# Fitting a minibinder to an acidic surface of the glycine cleavage system H protein

How does a small protein grip a surface where negative charges lie beside exposed hydrophobic side chains? Carboxylates and open backbone groups are well served by water, so a binder that covers them must offer partners in return. This is the problem posed by a site on the glycine cleavage system H protein from Actinomycetota.

Target sequence: MLGRGDPDRSVPATAPRSPWYVAADARRKHADSVDGRKTQVTEASLPEDLRYTREHEWVLKSGDSTVRIGITDYAQRQLNDVVFVQLPDVGKKVTAGEPFGEVESTKSVSDIFAPVNGTISALNEALSDSPELVNTDPYSGGWLVEIAVADAGSLDEALGGMLGAAEYREIIGDE

The binder has 65 residues and meets the target with an N-terminal loop and two helices.

Starting binder: IRPRQPKSRAGRLAFRAKMRRRYLKALATYEEILRRIREGEATPENFKLLRNTALRMAVWARFAQ

All structures and binding effects here are model predictions, so experiments might show something different. Each variant is made from the working design, meaning the best so far, and compared with it.

## The acidic strands and their hydrophobic neighbours

Binder Arg4, in the loop, forms salt bridges with target Glu102 and Asp111, while binder Arg22, in helix 1, pairs with target Glu102 and Glu104 and hydrogen-bonds to Gln86. Do R4K and R22N give the target a stronger partner?

Yes, a stronger one is predicted, and it becomes the working design. The pose shifts, and Lys4 keeps the salt bridges while adding close contact with target Val109 and Asp111. Asn22 only grazes target Glu104. The snugger lysine may outweigh that loss, though this variant cannot separate the substitutions.

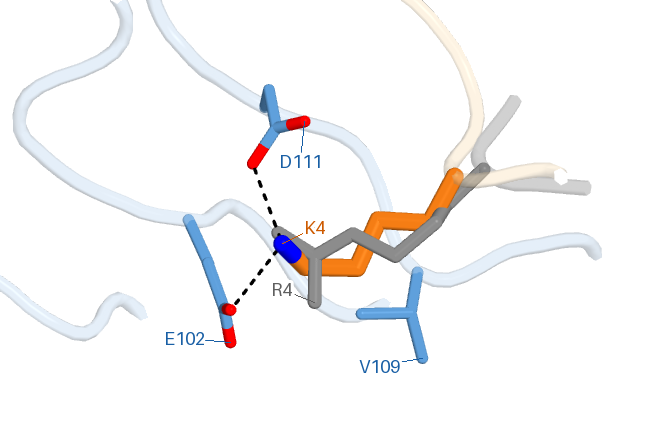
R4K is shown with the old side chain in gray, the new one in orange, and target Glu102, Val109 and Asp111 in blue. In every panel, a dashed line is a polar contact in that particular model; the text counts only contacts that most of the models share.

In helix 2, binder Arg56 lies against target Val83 and Phe84 and hydrogen-bonds to the backbone of Val83 and Ser128. Binder Val59 touches target Val83, Ser105 and Thr106. After R56K and V59A, how well does this binder bind?

Far less well, by prediction. Lys56 keeps the nonpolar contacts without the hydrogen bonds, and Ala59 hardly reaches the target. The pose moves, and binder Asn52 loses its bond to the backbone of target Asp129. Lost bonds, lost bulk or both could be responsible.

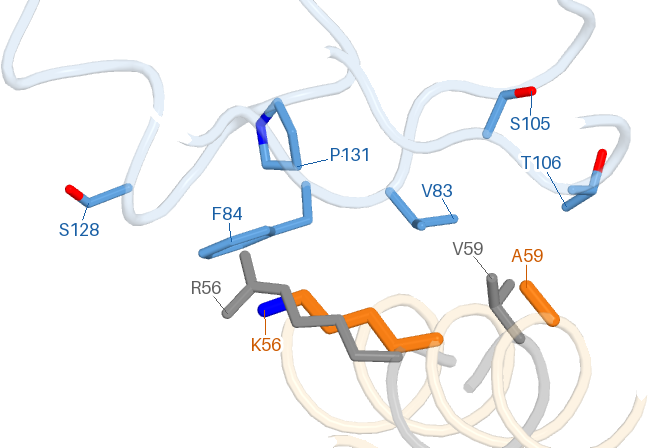
R56K and V59A appear with target Val83, Phe84, Ser105, Thr106 and Ser128.

Binder Thr29, in helix 1, has no steady target contact, while Phe63, in helix 2, rests on target Lys107, Ser108 and Val109. If you tried T29N and F63R, what outcome would you anticipate?

An improvement is predicted, and both are carried forward. In a shifted pose, Arg63 forms a salt bridge with target Glu104, bonds to the backbone of Ser105 and still touches Ser108 and Val109. Asn29 finds no steady partner, so arginine's match to the acidic surface is the likelier, though unproven, explanation.

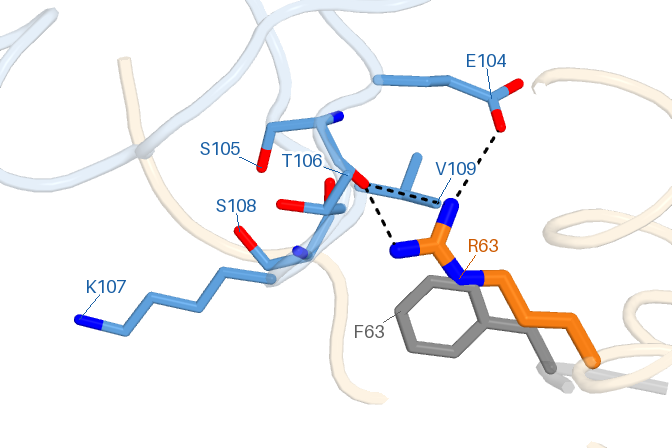
F63R is shown beside the target stretch from Glu104 to Val109.

## The target contacts along helix 2

Binder Arg62 hydrogen-bonds to the backbone of target Thr106, and binder Met19, in helix 1, brushes target Glu104. Do M19L and R62S make a stronger partner than the working design?

No, a much weaker one is predicted. Neither new residue holds a steady target contact. Serine is probably too short to reach the target loop, although the change to leucine may also contribute.

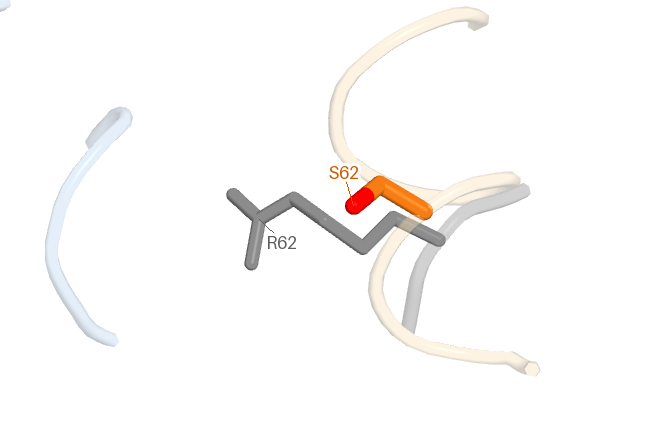
R62S is shown with no target residue close enough to draw.

Binder Asn52 hydrogen-bonds to the backbone of target Asp129. How well does the binder bind after N52H?

Probably less well, according to the model. The pose shifts, the backbone bond disappears, and His52 only skims target Glu132. The bulkier ring apparently cannot place a donor where the small amide does.

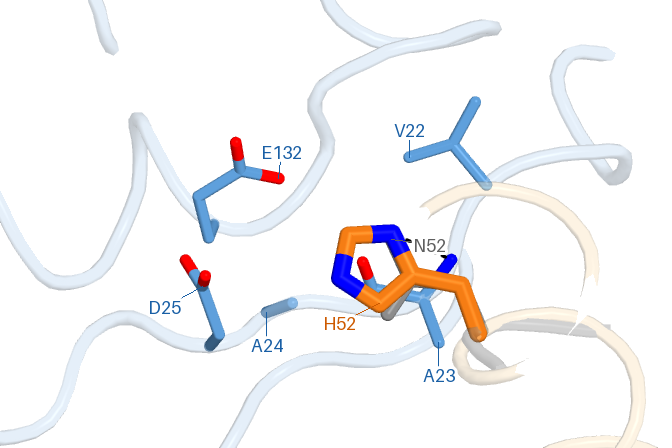
N52H appears with target Glu132 and the stretch from Val22 to Asp25.

Binder Trp60 lies against target Phe84 and Glu104 and donates a hydrogen bond to the latter. What would you anticipate from W60Q?

The prediction is an improvement, and Gln60 joins the working design. It keeps the bond and contact with target Glu104 but leaves Phe84. As the pose adjusts, binder Val59 regains target Val83. A slimmer donor may let the helix settle more comfortably.

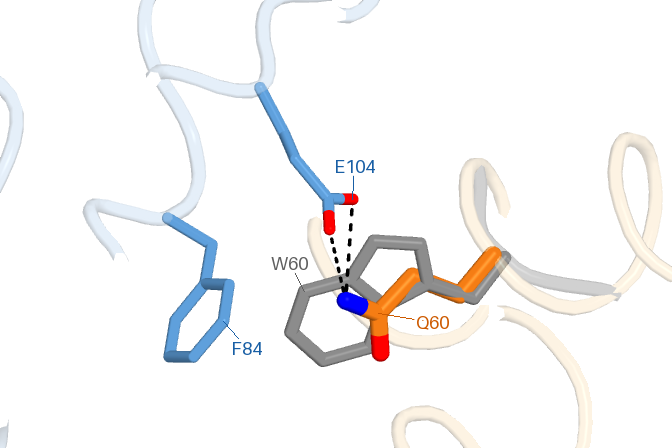
W60Q is shown with target Phe84 and Glu104.

## The binder's N-terminal loop

Binder Lys4 nestles against target Glu102, Val109 and Asp111, pairing with the acids, and binder Asn29 now touches target Trp20. Do K4R and N29T give the target a stronger partner?

No, the predicted partner is weaker. Arg4 retains the salt bridges and the backbone bond to target Val109 but loses the close fit, and Thr29 has no steady contact. Either loss could matter, despite new hydrogen bonds from helix 1.

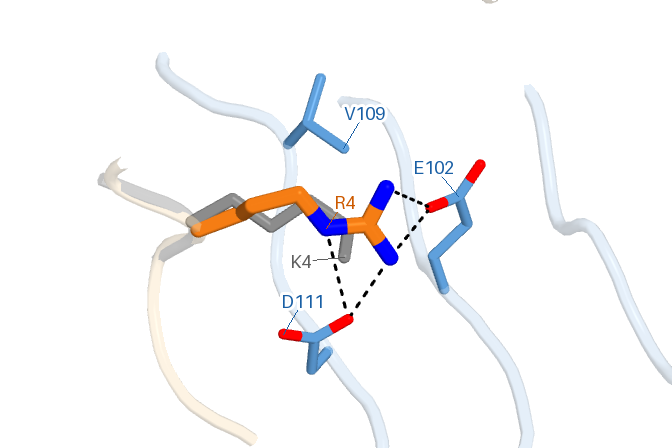
K4R appears with target Glu102, Val109 and Asp111.

Suppose binder Asn29 stays, and only Lys4, fitted against those same target residues, changes. After K4R alone, how well does the binder bind?

Again less well, as modelled. Arg4 keeps the charge pairing without the packing, the pose shifts, and binder Lys48 loses its bond to target Ser130. Since the charge is unchanged, lysine's advantage in this setting probably comes from shape.

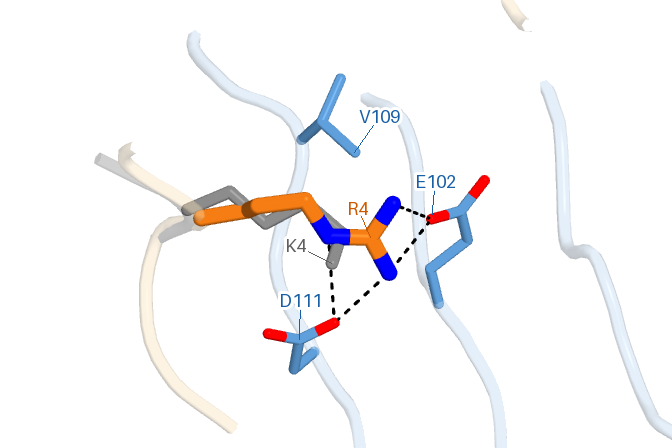
The single substitution K4R is shown beside target Glu102, Val109 and Asp111.

## The patch around target Glu132

Binder Lys48, in helix 2, hydrogen-bonds to target Ser130 and forms a salt bridge with Glu132. Binder Arg36, in helix 1, just reaches target Pro19. If you tried R36M and K48Y, what would you expect?

A decline is predicted. Tyr48 touches target Ala23 and hydrogen-bonds to Glu132, while Met36 has no steady contact. A neutral hydroxyl may be a poor replacement for the salt bridge, though both substitutions remove positive charge.

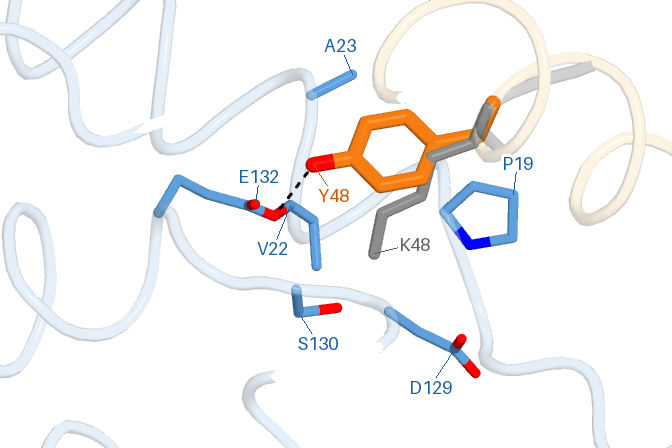
K48Y appears with target residues including Ala23, Asp129, Ser130 and Glu132.

With binder Lys48 still linking target Ser130 and Glu132 in the working design, does K48N alone make a stronger partner?

No, it is computed to be weaker. Asn48 hydrogen-bonds to target Glu132, but the salt bridge and the bond to Ser130 are gone. Tyrosine gives up the same interactions, which suggests that this position benefits from a long, positive side chain.

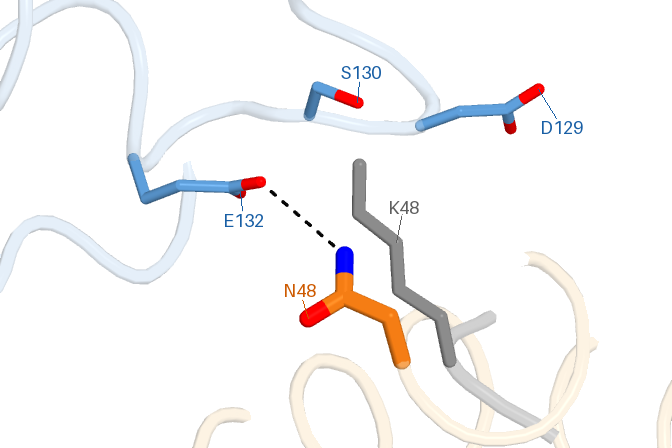
K48N is shown with target Asp129, Ser130 and Glu132.

## The surface around target Glu102 and Val109

Binder Asn22 makes only glancing contact with target Phe84 and Gln86. After N22R, how well does the binder bind?

Probably better, the model says, and the starting arginine returns to the working design. Arg22 lies against target Phe84 and forms salt bridges with Glu102 and Glu104, so reach and charge plausibly explain the gain. This also suggests that R22N was a passenger when it arrived with R4K, although the surroundings have since changed.

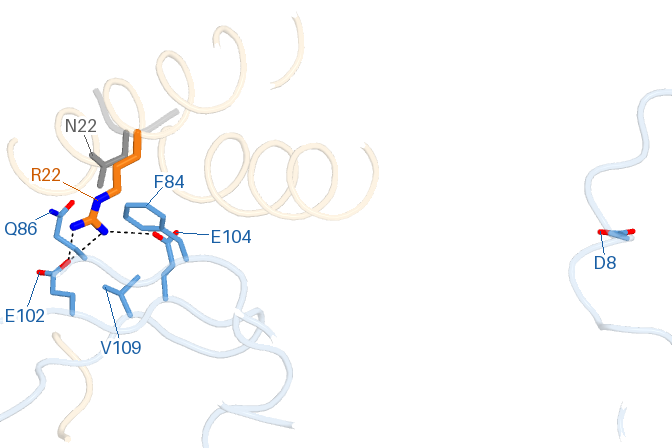
N22R appears with target residues including Phe84, Gln86, Glu102 and Glu104.

Binder Phe15, in helix 1, rests on target Val109. What outcome would you anticipate from F15Y?

Essentially no change is predicted, so Phe15 stays. Tyr15 covers the same valine, and its hydroxyl seems to add nothing. Binder Arg63 loses a bond to the backbone of target Thr106 at no evident cost.

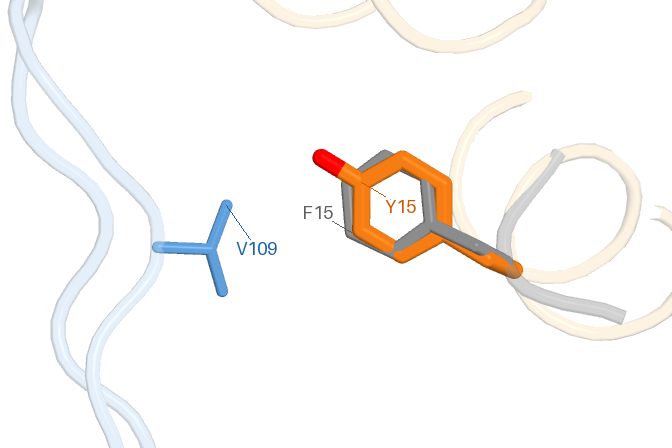
F15Y is shown against target Val109.

Binder Lys4 still fits against target Glu102, Val109 and Asp111, but now shares Glu102 with binder Arg22. Does K4R give a stronger partner in this setting?

No, an equivalent one is predicted, and Lys4 stays. Arg4 again keeps the salt bridges and backbone bond while losing the packing. Its contacts do not explain why the penalty vanishes, though Arg22 may help steady the pose.

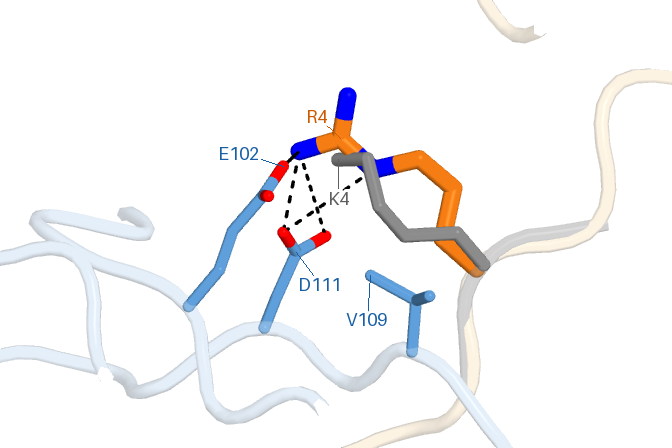
K4R is drawn among target Glu102, Val109 and Asp111.

Binder Arg62 bonds to the backbone of target Thr106. Binder Arg63 pairs with target Glu104, bonds to the backbone of Ser105 and Thr106, and touches Ser108 and Val109. How well does the binder bind after R62L and R63K?

Much less well, by prediction. The pose shifts, and neither new side chain keeps a steady contact. Leucine's side chain cannot hydrogen-bond, and lysine lacks arginine's broad array of donors. The earlier large decline involving R62S casts suspicion on position 62, but neither variant isolates it.

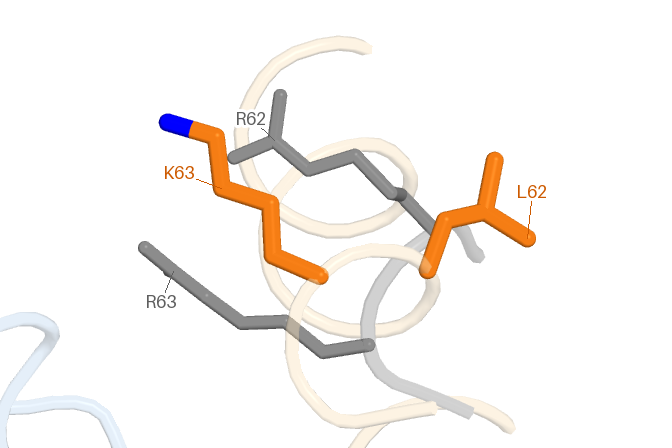
R62L and R63K appear with no target residue near enough to draw.

Binder Lys4 pairs with target Glu102 and Asp111, while binder Arg22 pairs with target Glu102 and Glu104 and touches Phe84. If you tried K4T and R22N, what would you anticipate?

A large decline is predicted. In a shifted pose, Thr4 keeps its contact and backbone bond with target Val109 and hydrogen-bonds to Asp111, while Asn22 bonds to target Gln86. Neutral hydrogen bonds apparently cannot replace the lost salt bridges on such an acidic patch.

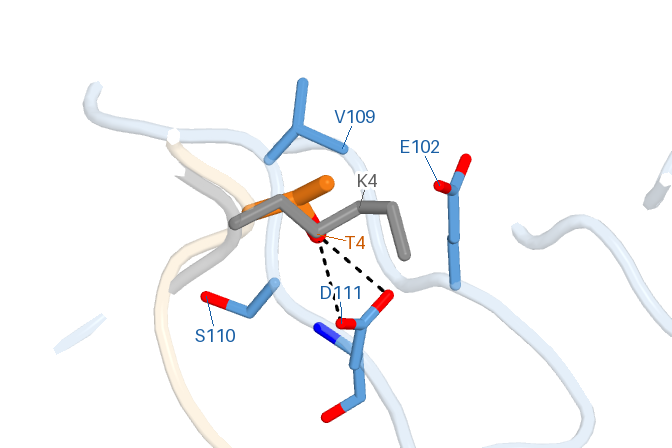
K4T is shown with target Glu102, Val109, Ser110 and Asp111.

## The C-terminal turns of helix 2

Binder Arg56 now simply leans on target Phe84, without its earlier backbone bonds. Does R56Q give the target a stronger partner?

No, the model finds an equivalent one, and Arg56 stays. Gln56 touches the same ring despite a shift in pose. In this arrangement, the side chain's carbon stem seems to matter more than its charge.

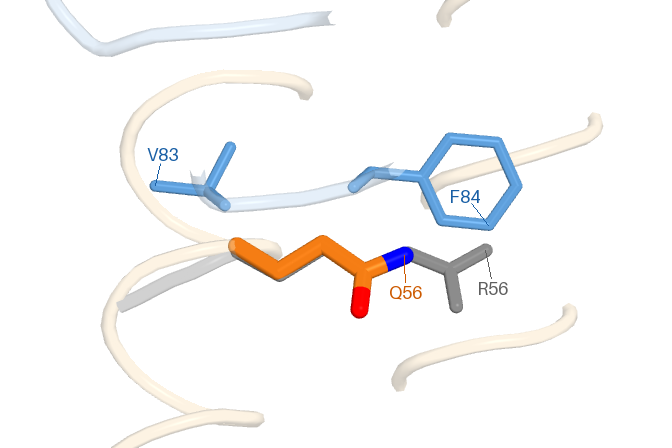
R56Q appears beside target Val83 and Phe84.

Binder Arg63 pairs with target Glu104, bonds to the adjoining backbone and touches Ser108 and Val109. After R63E, how well does the binder bind?

Weaker binding is expected. Glu63 retains only the contact with target Val109, the pose shifts, and binder Val59 leaves target Thr106. Repulsion between the new carboxylate and target Glu104 is a likely cause.

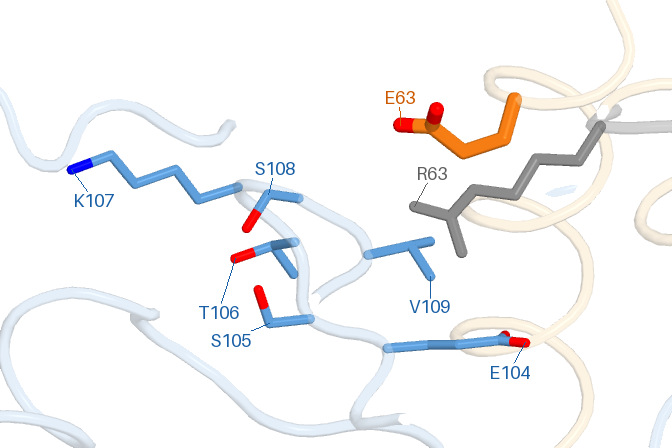
R63E is shown along the target stretch from Glu104 to Val109.

Starting again from binder Arg63, with its salt bridge and backbone bonds intact, what would you anticipate from R63N?

Essentially no change is predicted, and Arg63 stays. Asn63 scarcely reaches target Val109, while the pose shifts and binder Arg22 gains contact with target Gln86. The contacts do not explain why so much can be lost so cheaply. Arginine's interactions here appear dispensable, which points to negative charge as glutamate's problem.

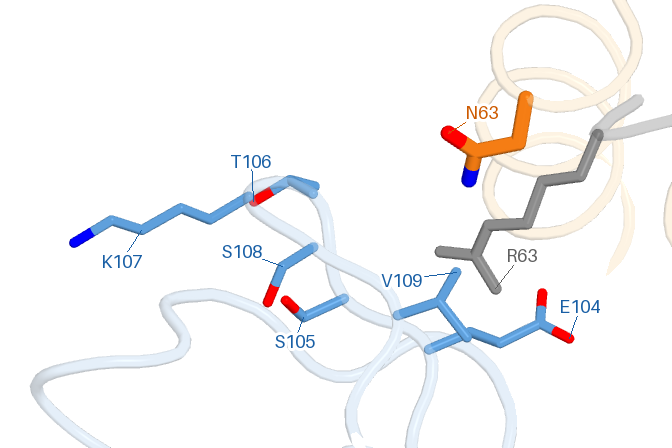
R63N is drawn beside the target stretch from Glu104 to Val109.

## The whole interface

The best design overall carries R4K, T29N, W60Q and F63R. It is predicted to bind far better than the starting binder, and its interface is modelled with confidence.

Final binder: IRPKQPKSRAGRLAFRAKMRRRYLKALANYEEILRRIREGEATPENFKLLRNTALRMAVQARRAQ

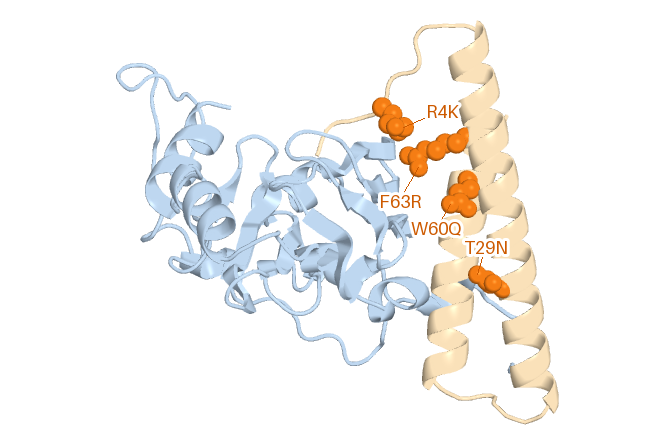
The final complex shows the target in pale blue and the binder in pale orange, with side chains that differ from the start as orange spheres.

The predictions favor long, positive side chains facing the target's acids. Binder Lys4 and Arg22 serve the cluster of target Glu102, Glu104 and Asp111, and binder Lys48 serves target Glu132. At position 4, lysine matches or beats arginine, depending on the rest of the design.

Along binder helix 2, they favor amides: Asn52 for the backbone of target Asp129, and Gln60 for target Glu104. Binder Val59 offers nonpolar contact and Arg62 reaches the backbone of target Thr106. Both look worth keeping, although the evidence comes from paired substitutions, as it does for binder Asn29. Binder Ile1 fits among target Ile71, Leu79 and Val103, and binder Arg2 and Lys18 add salt bridges, but their importance is untested.

The models leave some freedom in the binder, accepting phenylalanine or tyrosine at 15, arginine or glutamine at 56, and arginine or asparagine at 63. They disfavor an acid at 63, histidine at 52, and replacing the positive charges at 4, 22 and 48 with the neutral side chains tried here.